# A minibinder against a C_GCAxxG_C_C family protein

Our target is a C_GCAxxG_C_C family protein from Erysipelotrichales, or possibly one domain of it: MNREKQVMMLHKKGYNCAQAFLSCYQDVLDIDEKKLFKMVEGLGRGIAGLEEICCIPVLMAMLTSYLETSDGSLDHPQSKLKSYACGKCLAMDFKEQIGAIHCHRILEINQERKRDCSEVLRQGVAILDECLK

We start from this 76-residue minibinder: GMEELMRAAEDFFEAYAESDASRAEFRRRVEKLLAKFEALYALAEREGEGGLEVLQNTTFVRDLRALRIMAKVLAN

Structure prediction before any mutation:
């Protein structure tokens, strides 16, 4: 199914932003869905309600490092700068398109643009899916 | 060759990760570097199974994939 529709549906169902975003990529992750749901629950509302860093750019960095850039070398870690470069690139693109990367600012901009965080989630999925094609 | 390109990619990833530099400058750099990676990959494909196997036993393919992602993002 279309991930953009799915992320909005999950969010309206009661998943927080982190749970909704990550669950949409479960099909490309060989990780138990319930474990993913539990692991990221605390990232909602800009880290546990602090309204600081939005989980979406965090999860974009996690997904691209997992799927593309990290070599997973436990004994000789050597891919981190590559993962940082890709993650920063996506996070900055998200910041430009959404207007901010901190939850409290995103919420203010949402009011100004008559946008909600379901739409922010959809735009995040659109950014990431375009990069993964 | 391959080792020089992989070194250049490492330098590029480090420069971008540590930089406040403008998006436009890094867009031009990634496009040039990606073109060289794509050319060598295509040459390896023409050489058959042995050519691609050499690339796959290094960081080359993973570097190429990262460059493709960054080029798409920075082209916006």
């Amino acid at each position: 199914m279309n991930r953009e529709k799915q992320v909005m549906m999950l969010h309206k169902k009661g998943y927080n932003c982190a749970q909704a975003f990550l669950s949409c990529y479960q099909d490309v992750l060989d990780i138990d869905e319930k474990k993913l749901f539990k692991m990221v629950e605390g990232l909602g509302r800009g880290i546990a309600g602090l309204e600081e860093i939005c989980c979406i750019p965090v999860l974009m960095a996690m997904l691209t490092s997992y799927l593309e850039t990290s070599d997973g070398s436990l004994d000789h870690p050597q891919s981190k700068l590559k993962s940082y470069a890709c993650g920063k690139c996506l996070a900055m693109d998200f910041k430009e398109q959404i207007g901010a990367i901190h939850c409290h600012r995103i919420l203010e901009i949402n009011q100004e643009r008559k946008r909600d965080c379901s739409e922010v989630l959809r735009q995040g999925v659109a950014i990431l899916d375009e990069c993964l094609k | 060759g391959m080792e020089e390109l992989m070194r250049a990619a490492e330098d590029f990833f480090e420069a971008y990760a540590e930089s406040d530099a403008s998006r436009a400058e890094f867009r031009r750099r990634v496009e040039k570097l990606l073109a060289k990676f794509e050319a060598l990959y295509a040459l390896a494909e023409r050489e058959g199974e042995g050519g691609l196997e050499v690339l796959q036993n290094t960081t080359f393919v993973r570097d190429l994939r990262a460059l493709r992602i960054m080029a798409k993002v920075l082209a916006n």

The site is mostly helical. Target Leu81, Ala85, Cys86, Cys89 and Leu90 form a largely nonpolar strip, bordered by the charged Glu68, Lys82, Lys88, Asp93 and Glu96. The binder covers it with helices 1 and 4, while helix 2 reaches the acidic edge.

Every complex here is a computed model, and every outcome a prediction rather than a measurement. Each step mutates the best binder so far, which we call the template.

## Helix 4 and the polar rim

We begin with Arg62 to Thr, and predicted affinity rises sharply. The arginine, on helix 4, lay along target Glu68 through Asp71 and hydrogen-bonded to the backbone of Ser70. Threonine rests on target Thr69 and hydrogen-bonds to Lys82. Meanwhile, binder Arg65 gains a salt bridge to target Glu68, and binder Phe13 reaches target Leu81. The shorter side chain may let its neighbors settle in. This variant becomes the template.

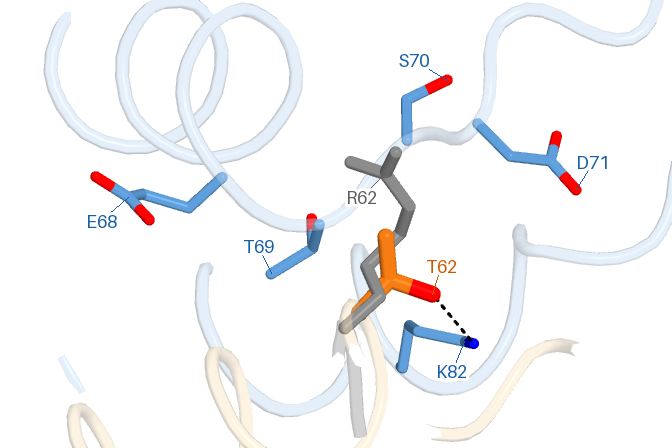
Arg62 to Thr beside target Glu68, Thr69, Ser70, Asp71 and Lys82, with the old side chain gray, the new one orange and target residues blue. Each close-up shows one of several predicted models, with close polar atoms joined by dashes; the description keeps to bonds found in a majority of the models.

Next come Asp63 to Ala, Ala66 to Ser and Ile69 to Lys, which rank far worse. In the template, Asp63 pairs with target Lys82, Ala66 leans on that lysine, and Ile69 sits among target Thr64, Glu68, Cys86 and Cys131. The variant cannot be placed reliably. Losing a salt bridge and burying a charge are both plausible costs.

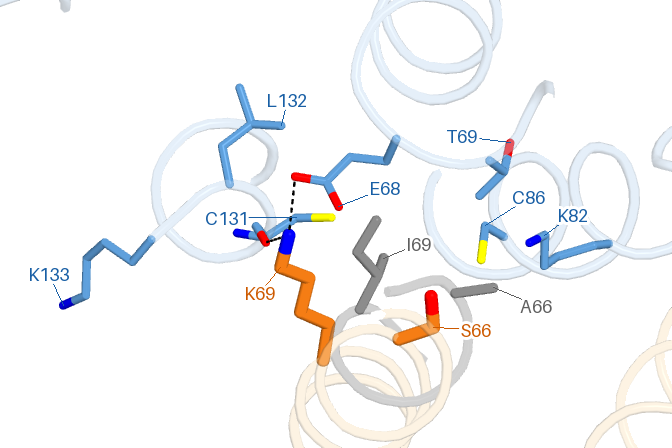
Ile69 to Lys and Ala66 to Ser, near target Glu68, Lys82, Cys86 and Cys131.

With Glu14 to Leu, Thr59 to Trp and Ala66 to Tyr, predicted affinity falls steeply. The original residues touched target Leu81, Gln78 and Lys82, respectively. Two large rings could crowd the face of helix 4, but without a dependable complex that remains a guess.

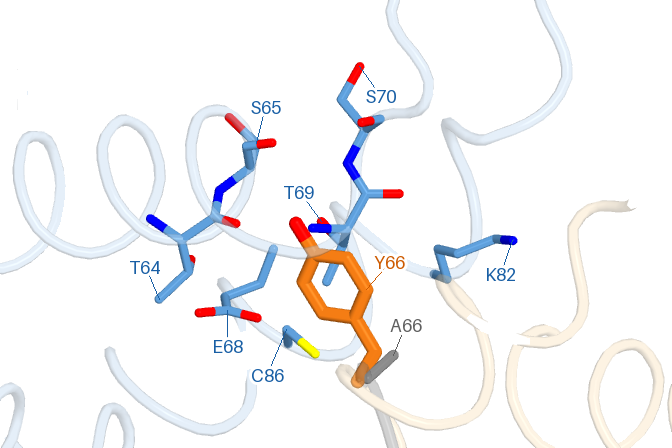
Ala66 to Tyr, laid onto the template's pose, among target Thr64, Glu68, Thr69, Lys82 and Cys86.

Now take Glu14 to Ile, Arg23 to Lys and Lys72 to Gln. This step ranks far worse. It alters the rim in three places: the contact with target Leu81, the salt bridge to target Glu96, and Lys72's hold on target Cys131 and the Lys133 backbone. No trustworthy arrangement emerges to tell us which matters.

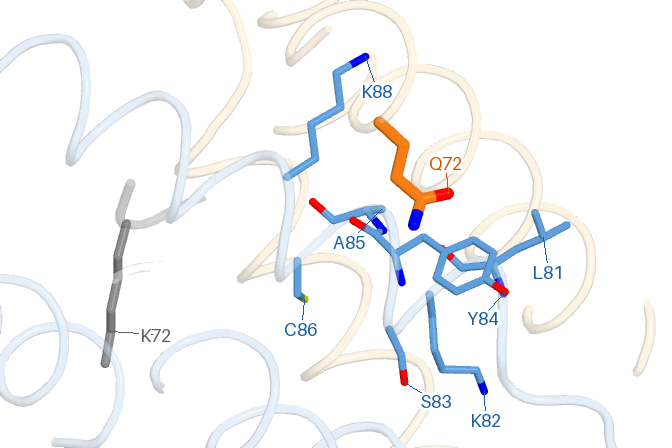
Lys72 to Gln, laid onto the template's pose, with target Leu81 through Cys86 and Lys88 drawn.

Arg23 to His, on its own, leaves predicted affinity about level. The salt bridge to target Glu96 disappears, and histidine finds no lasting partner. That pairing therefore seems to contribute little, as is common for salt bridges near solvent. We keep the template.

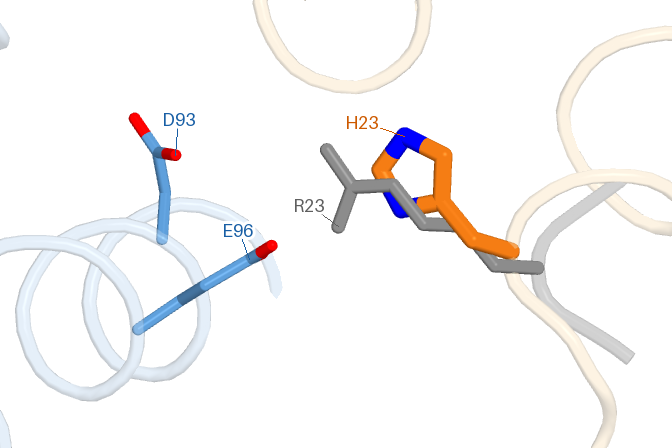
Arg23 to His, with target Asp93 and Glu96.

Combining Phe13 to Met, Arg23 to Gly and Lys72 to Gly makes predicted affinity fall a long way. Phe13 had covered target Leu81, Lys82 and Ala85, while the other two held the rim. Where this variant sits is uncertain. The missing ring may be responsible, or the glycines, which remove contacts and tend to loosen helices.

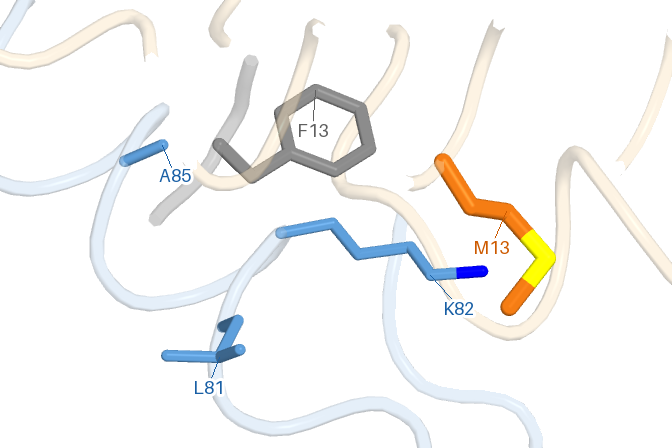
Phe13 to Met, laid onto the template's pose, beside target Leu81, Lys82 and Ala85.

## The middle of helix 4

The single mutation Ala66 to Ile ranks far worse. Isoleucine keeps alanine's contact with target Lys82 and adds Thr69. But binder Thr62 loses both of those partners, and Phe13 leaves target Leu81, which binder Ala17 and Glu18 now touch. The branched side chain appears to gain its contact at its neighbors' expense.

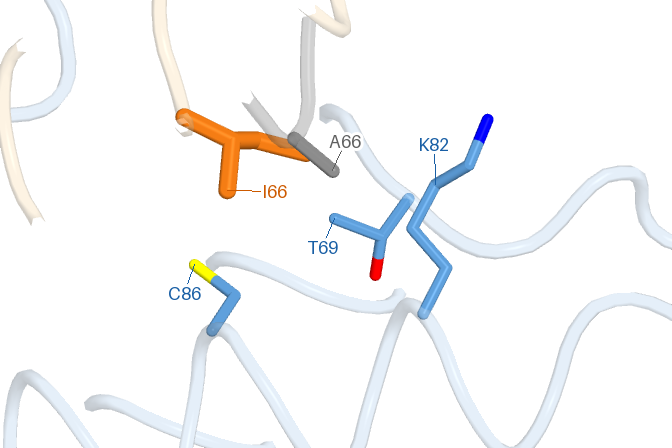
Ala66 to Ile, with target Thr69, Lys82 and Cys86.

What about Ala66 to Trp? Predicted affinity falls, though less steeply. The ring reaches target Thr64, Cys86, Leu90 and Cys131 and hydrogen-bonds to Glu68. The binder shifts, Ala17 gains packing, and Thr62 and Phe13 lose the same contacts as before. Together, these two steps suggest that a small residue at 66 lets the surrounding interface fit.

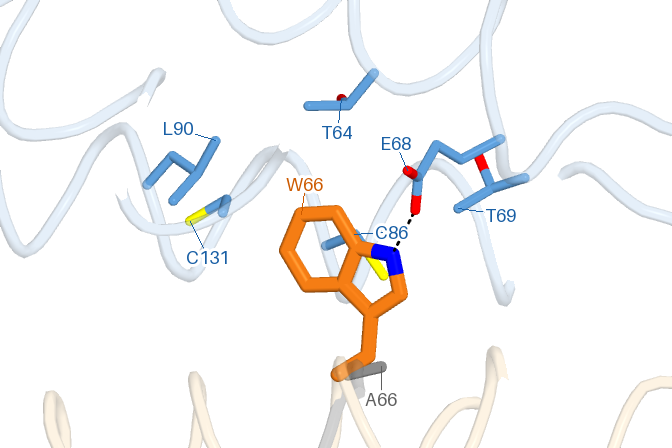
Ala66 to Trp, with the old binder laid onto the new pose, near target Thr64, Glu68, Cys86, Leu90 and Cys131.

Thr62 to Gln, Asp63 to Gln and Lys72 to Arg together rank worse. Gln62 still touches target Lys82, along with Asp71, but its hydrogen bond goes to the Ser70 backbone. Gln63 only grazes that lysine, and binder Ala66 loses it. Arg72 bonds to the backbone of target Cys131 instead of Lys133. A looser grip on target Lys82 is one reasonable reading.

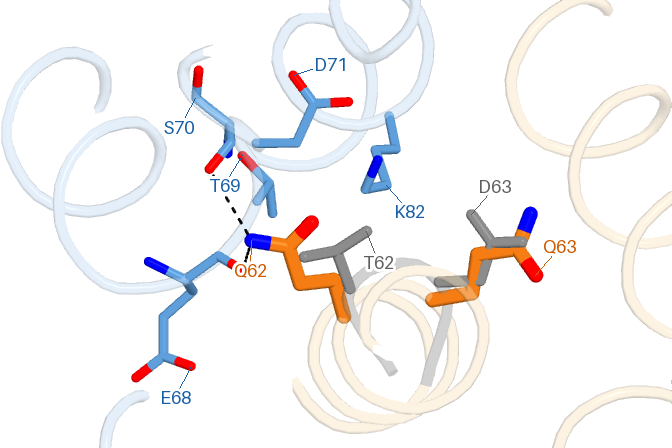
Thr62 to Gln and Asp63 to Gln, beside target Glu68 through Asp71 and Lys82.

When we change Ile69 to Asn, predicted affinity falls sharply. Isoleucine had filled the space among target Thr64, Glu68, Cys86 and Cys131, and the variant yields no convincing complex. Asparagine is similar in size but polar, so this spot probably needs a hydrophobic side chain. That fits the earlier variant with Lys69 too.

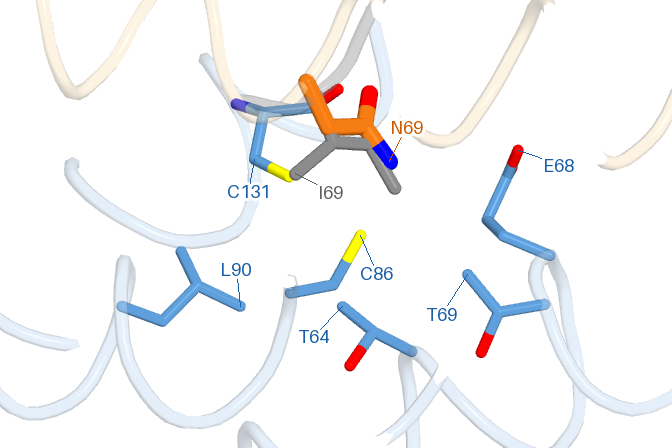
Ile69 to Asn, among target Thr64, Glu68, Cys86, Leu90 and Cys131.

With Arg27 to Lys, Ala35 to Lys and Asp63 to Gln, the ranking hardly moves. The two helix 2 positions make no sustained target contact before or after. Gln63 trades the salt bridge for packing against target Lys82. Binder Ala66 loses that lysine, while Thr62 packs against it and Thr58 meets target Asp71. So the charge at 63 looks dispensable, at least with Thr62 present. The template stays.

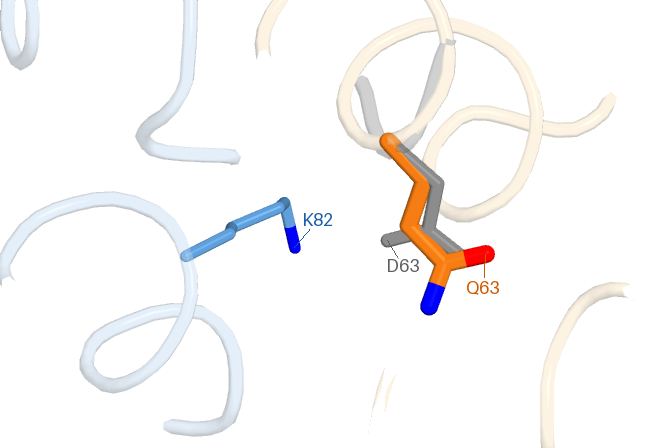
Asp63 to Gln, next to target Lys82.

## Helix 1 and its neighbors across the site

On helix 1 we try Ala17 to Leu, and predicted affinity rises. Alanine offered only a backbone hydrogen bond to target Lys88. Leucine keeps it and spreads over target Leu81, Tyr84, Ala85 and Lys88, presumably burying nonpolar surface that alanine left open. The template now carries Leu17 and Thr62.

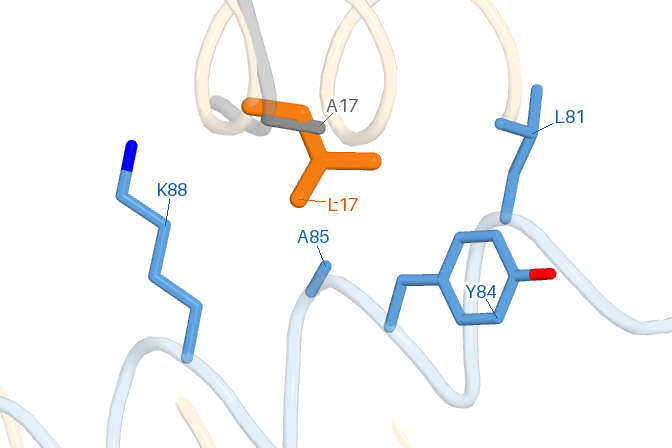
Ala17 to Leu, with target Leu81, Tyr84, Ala85 and Lys88.

The next step, Phe13 to Glu, Arg23 to Lys and Leu74 to His, ranks far worse. Glu13 retains target Lys82 and Ala85 but loses Leu81. Lys23 still pairs with target Glu96, and His74 still touches target Cys89. Binder Thr59 and Ala66 lose their packing. Polar groups on the nonpolar strip are a likely cause, though we cannot separate the mutations.

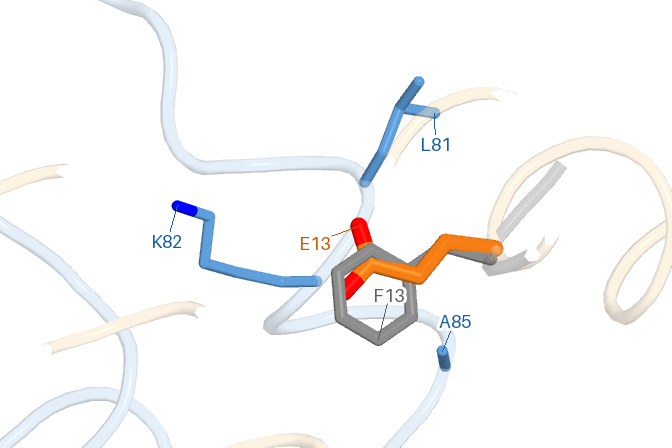
Phe13 to Glu, with target Leu81, Lys82 and Ala85.

For Phe13 to Gln, Thr62 to Ile and Asp63 to Thr, predicted affinity falls heavily. Gln13 keeps only target Lys82. Ile62 touches target Thr69, Asp71, Ser79 and Lys82 but cannot make threonine's hydrogen bond, and Thr63 meets the lysine without a salt bridge. Binder Leu17, Thr59 and Ala66 also shed contacts. Both the nonpolar cover and the polar hold on that lysine seem to suffer.

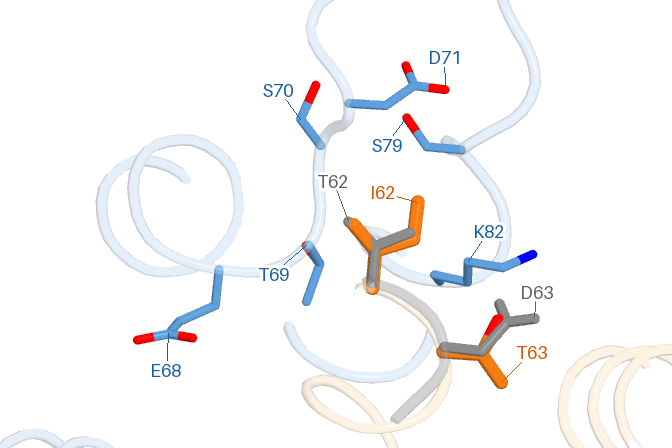
Thr62 to Ile and Asp63 to Thr, near target Thr69, Asp71, Ser79 and Lys82.

Then we have Phe13 to Leu, Arg65 to Ala and Met70 to Tyr, and the design ranks far worse. This removes Phe13's ring and Arg65's salt bridge to target Glu68, and puts a rigid ring where methionine lay across target Ala85, Cys86 and Cys89. Any of these could hurt, and the modeled complex is too uncertain to say which.

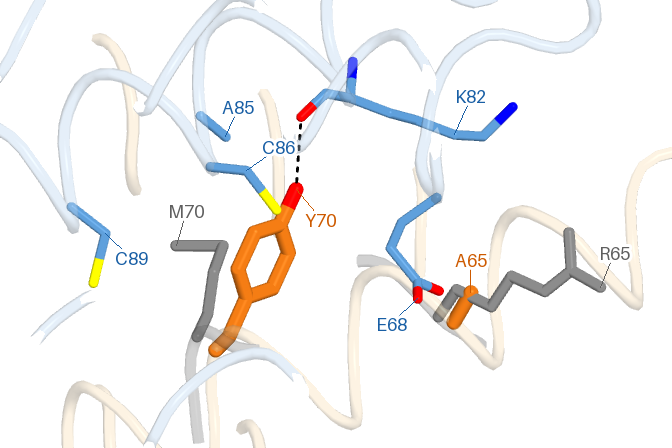
Met70 to Tyr and Arg65 to Ala, with target Glu68, Lys82, Ala85, Cys86 and Cys89.

Glu14 to Arg, Arg23 to Lys and Thr58 to Pro together rank better. Positions 14 and 58 had no consistent partners, and now just brush target Leu81 and Asp71, respectively. Lys23 preserves the salt bridge to target Glu96. Binder Ala66 gains target Thr69, while binder Thr59 leaves target Gln78. These small changes do not clearly explain the gain, but all three mutations are kept.

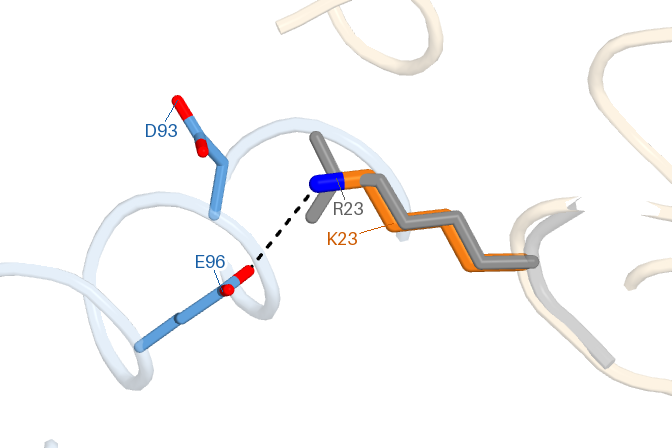
Arg23 to Lys, with target Asp93 and Glu96.

## The whole interface

The best design of the series carries Arg14, Leu17, Lys23, Pro58 and Thr62, and ranks far better than the start: GMEELMRAAEDFFRAYLESDASKAEFRRRVEKLLAKFEALYALAEREGEGGLEVLQNPTFVTDLRALRIMAKVLAN

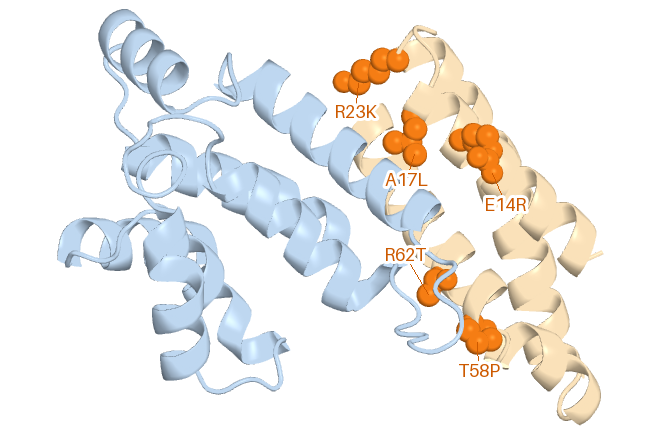
The final complex, with the target pale blue, the binder pale orange and side chains that differ from the start as orange spheres.

So what does this target want? The predictions favor hydrophobic cover along its helical strip: leucine at binder position 17 over target Leu81 and Tyr84, and isoleucine at 69 against target Cys86 and Cys131. Single mutations support both. Binder Phe13 also looks important, though it changes only alongside other residues. Binder Tyr16, Met70, Val73 and Leu74 complete the modeled cover around target Cys89.

Around target Lys82, the predictions favor compact binder residues: a hydrogen-bonding threonine at 62 and alanine at 66. Binder Lys23, Asp63, Arg65 and Lys72 supply the polar rim, although the salt bridges from 23 and 63 appear negotiable. What the predictions discourage is bulk at 66, a long side chain at 62, polarity at 69 and, more tentatively, giving up the ring at 13.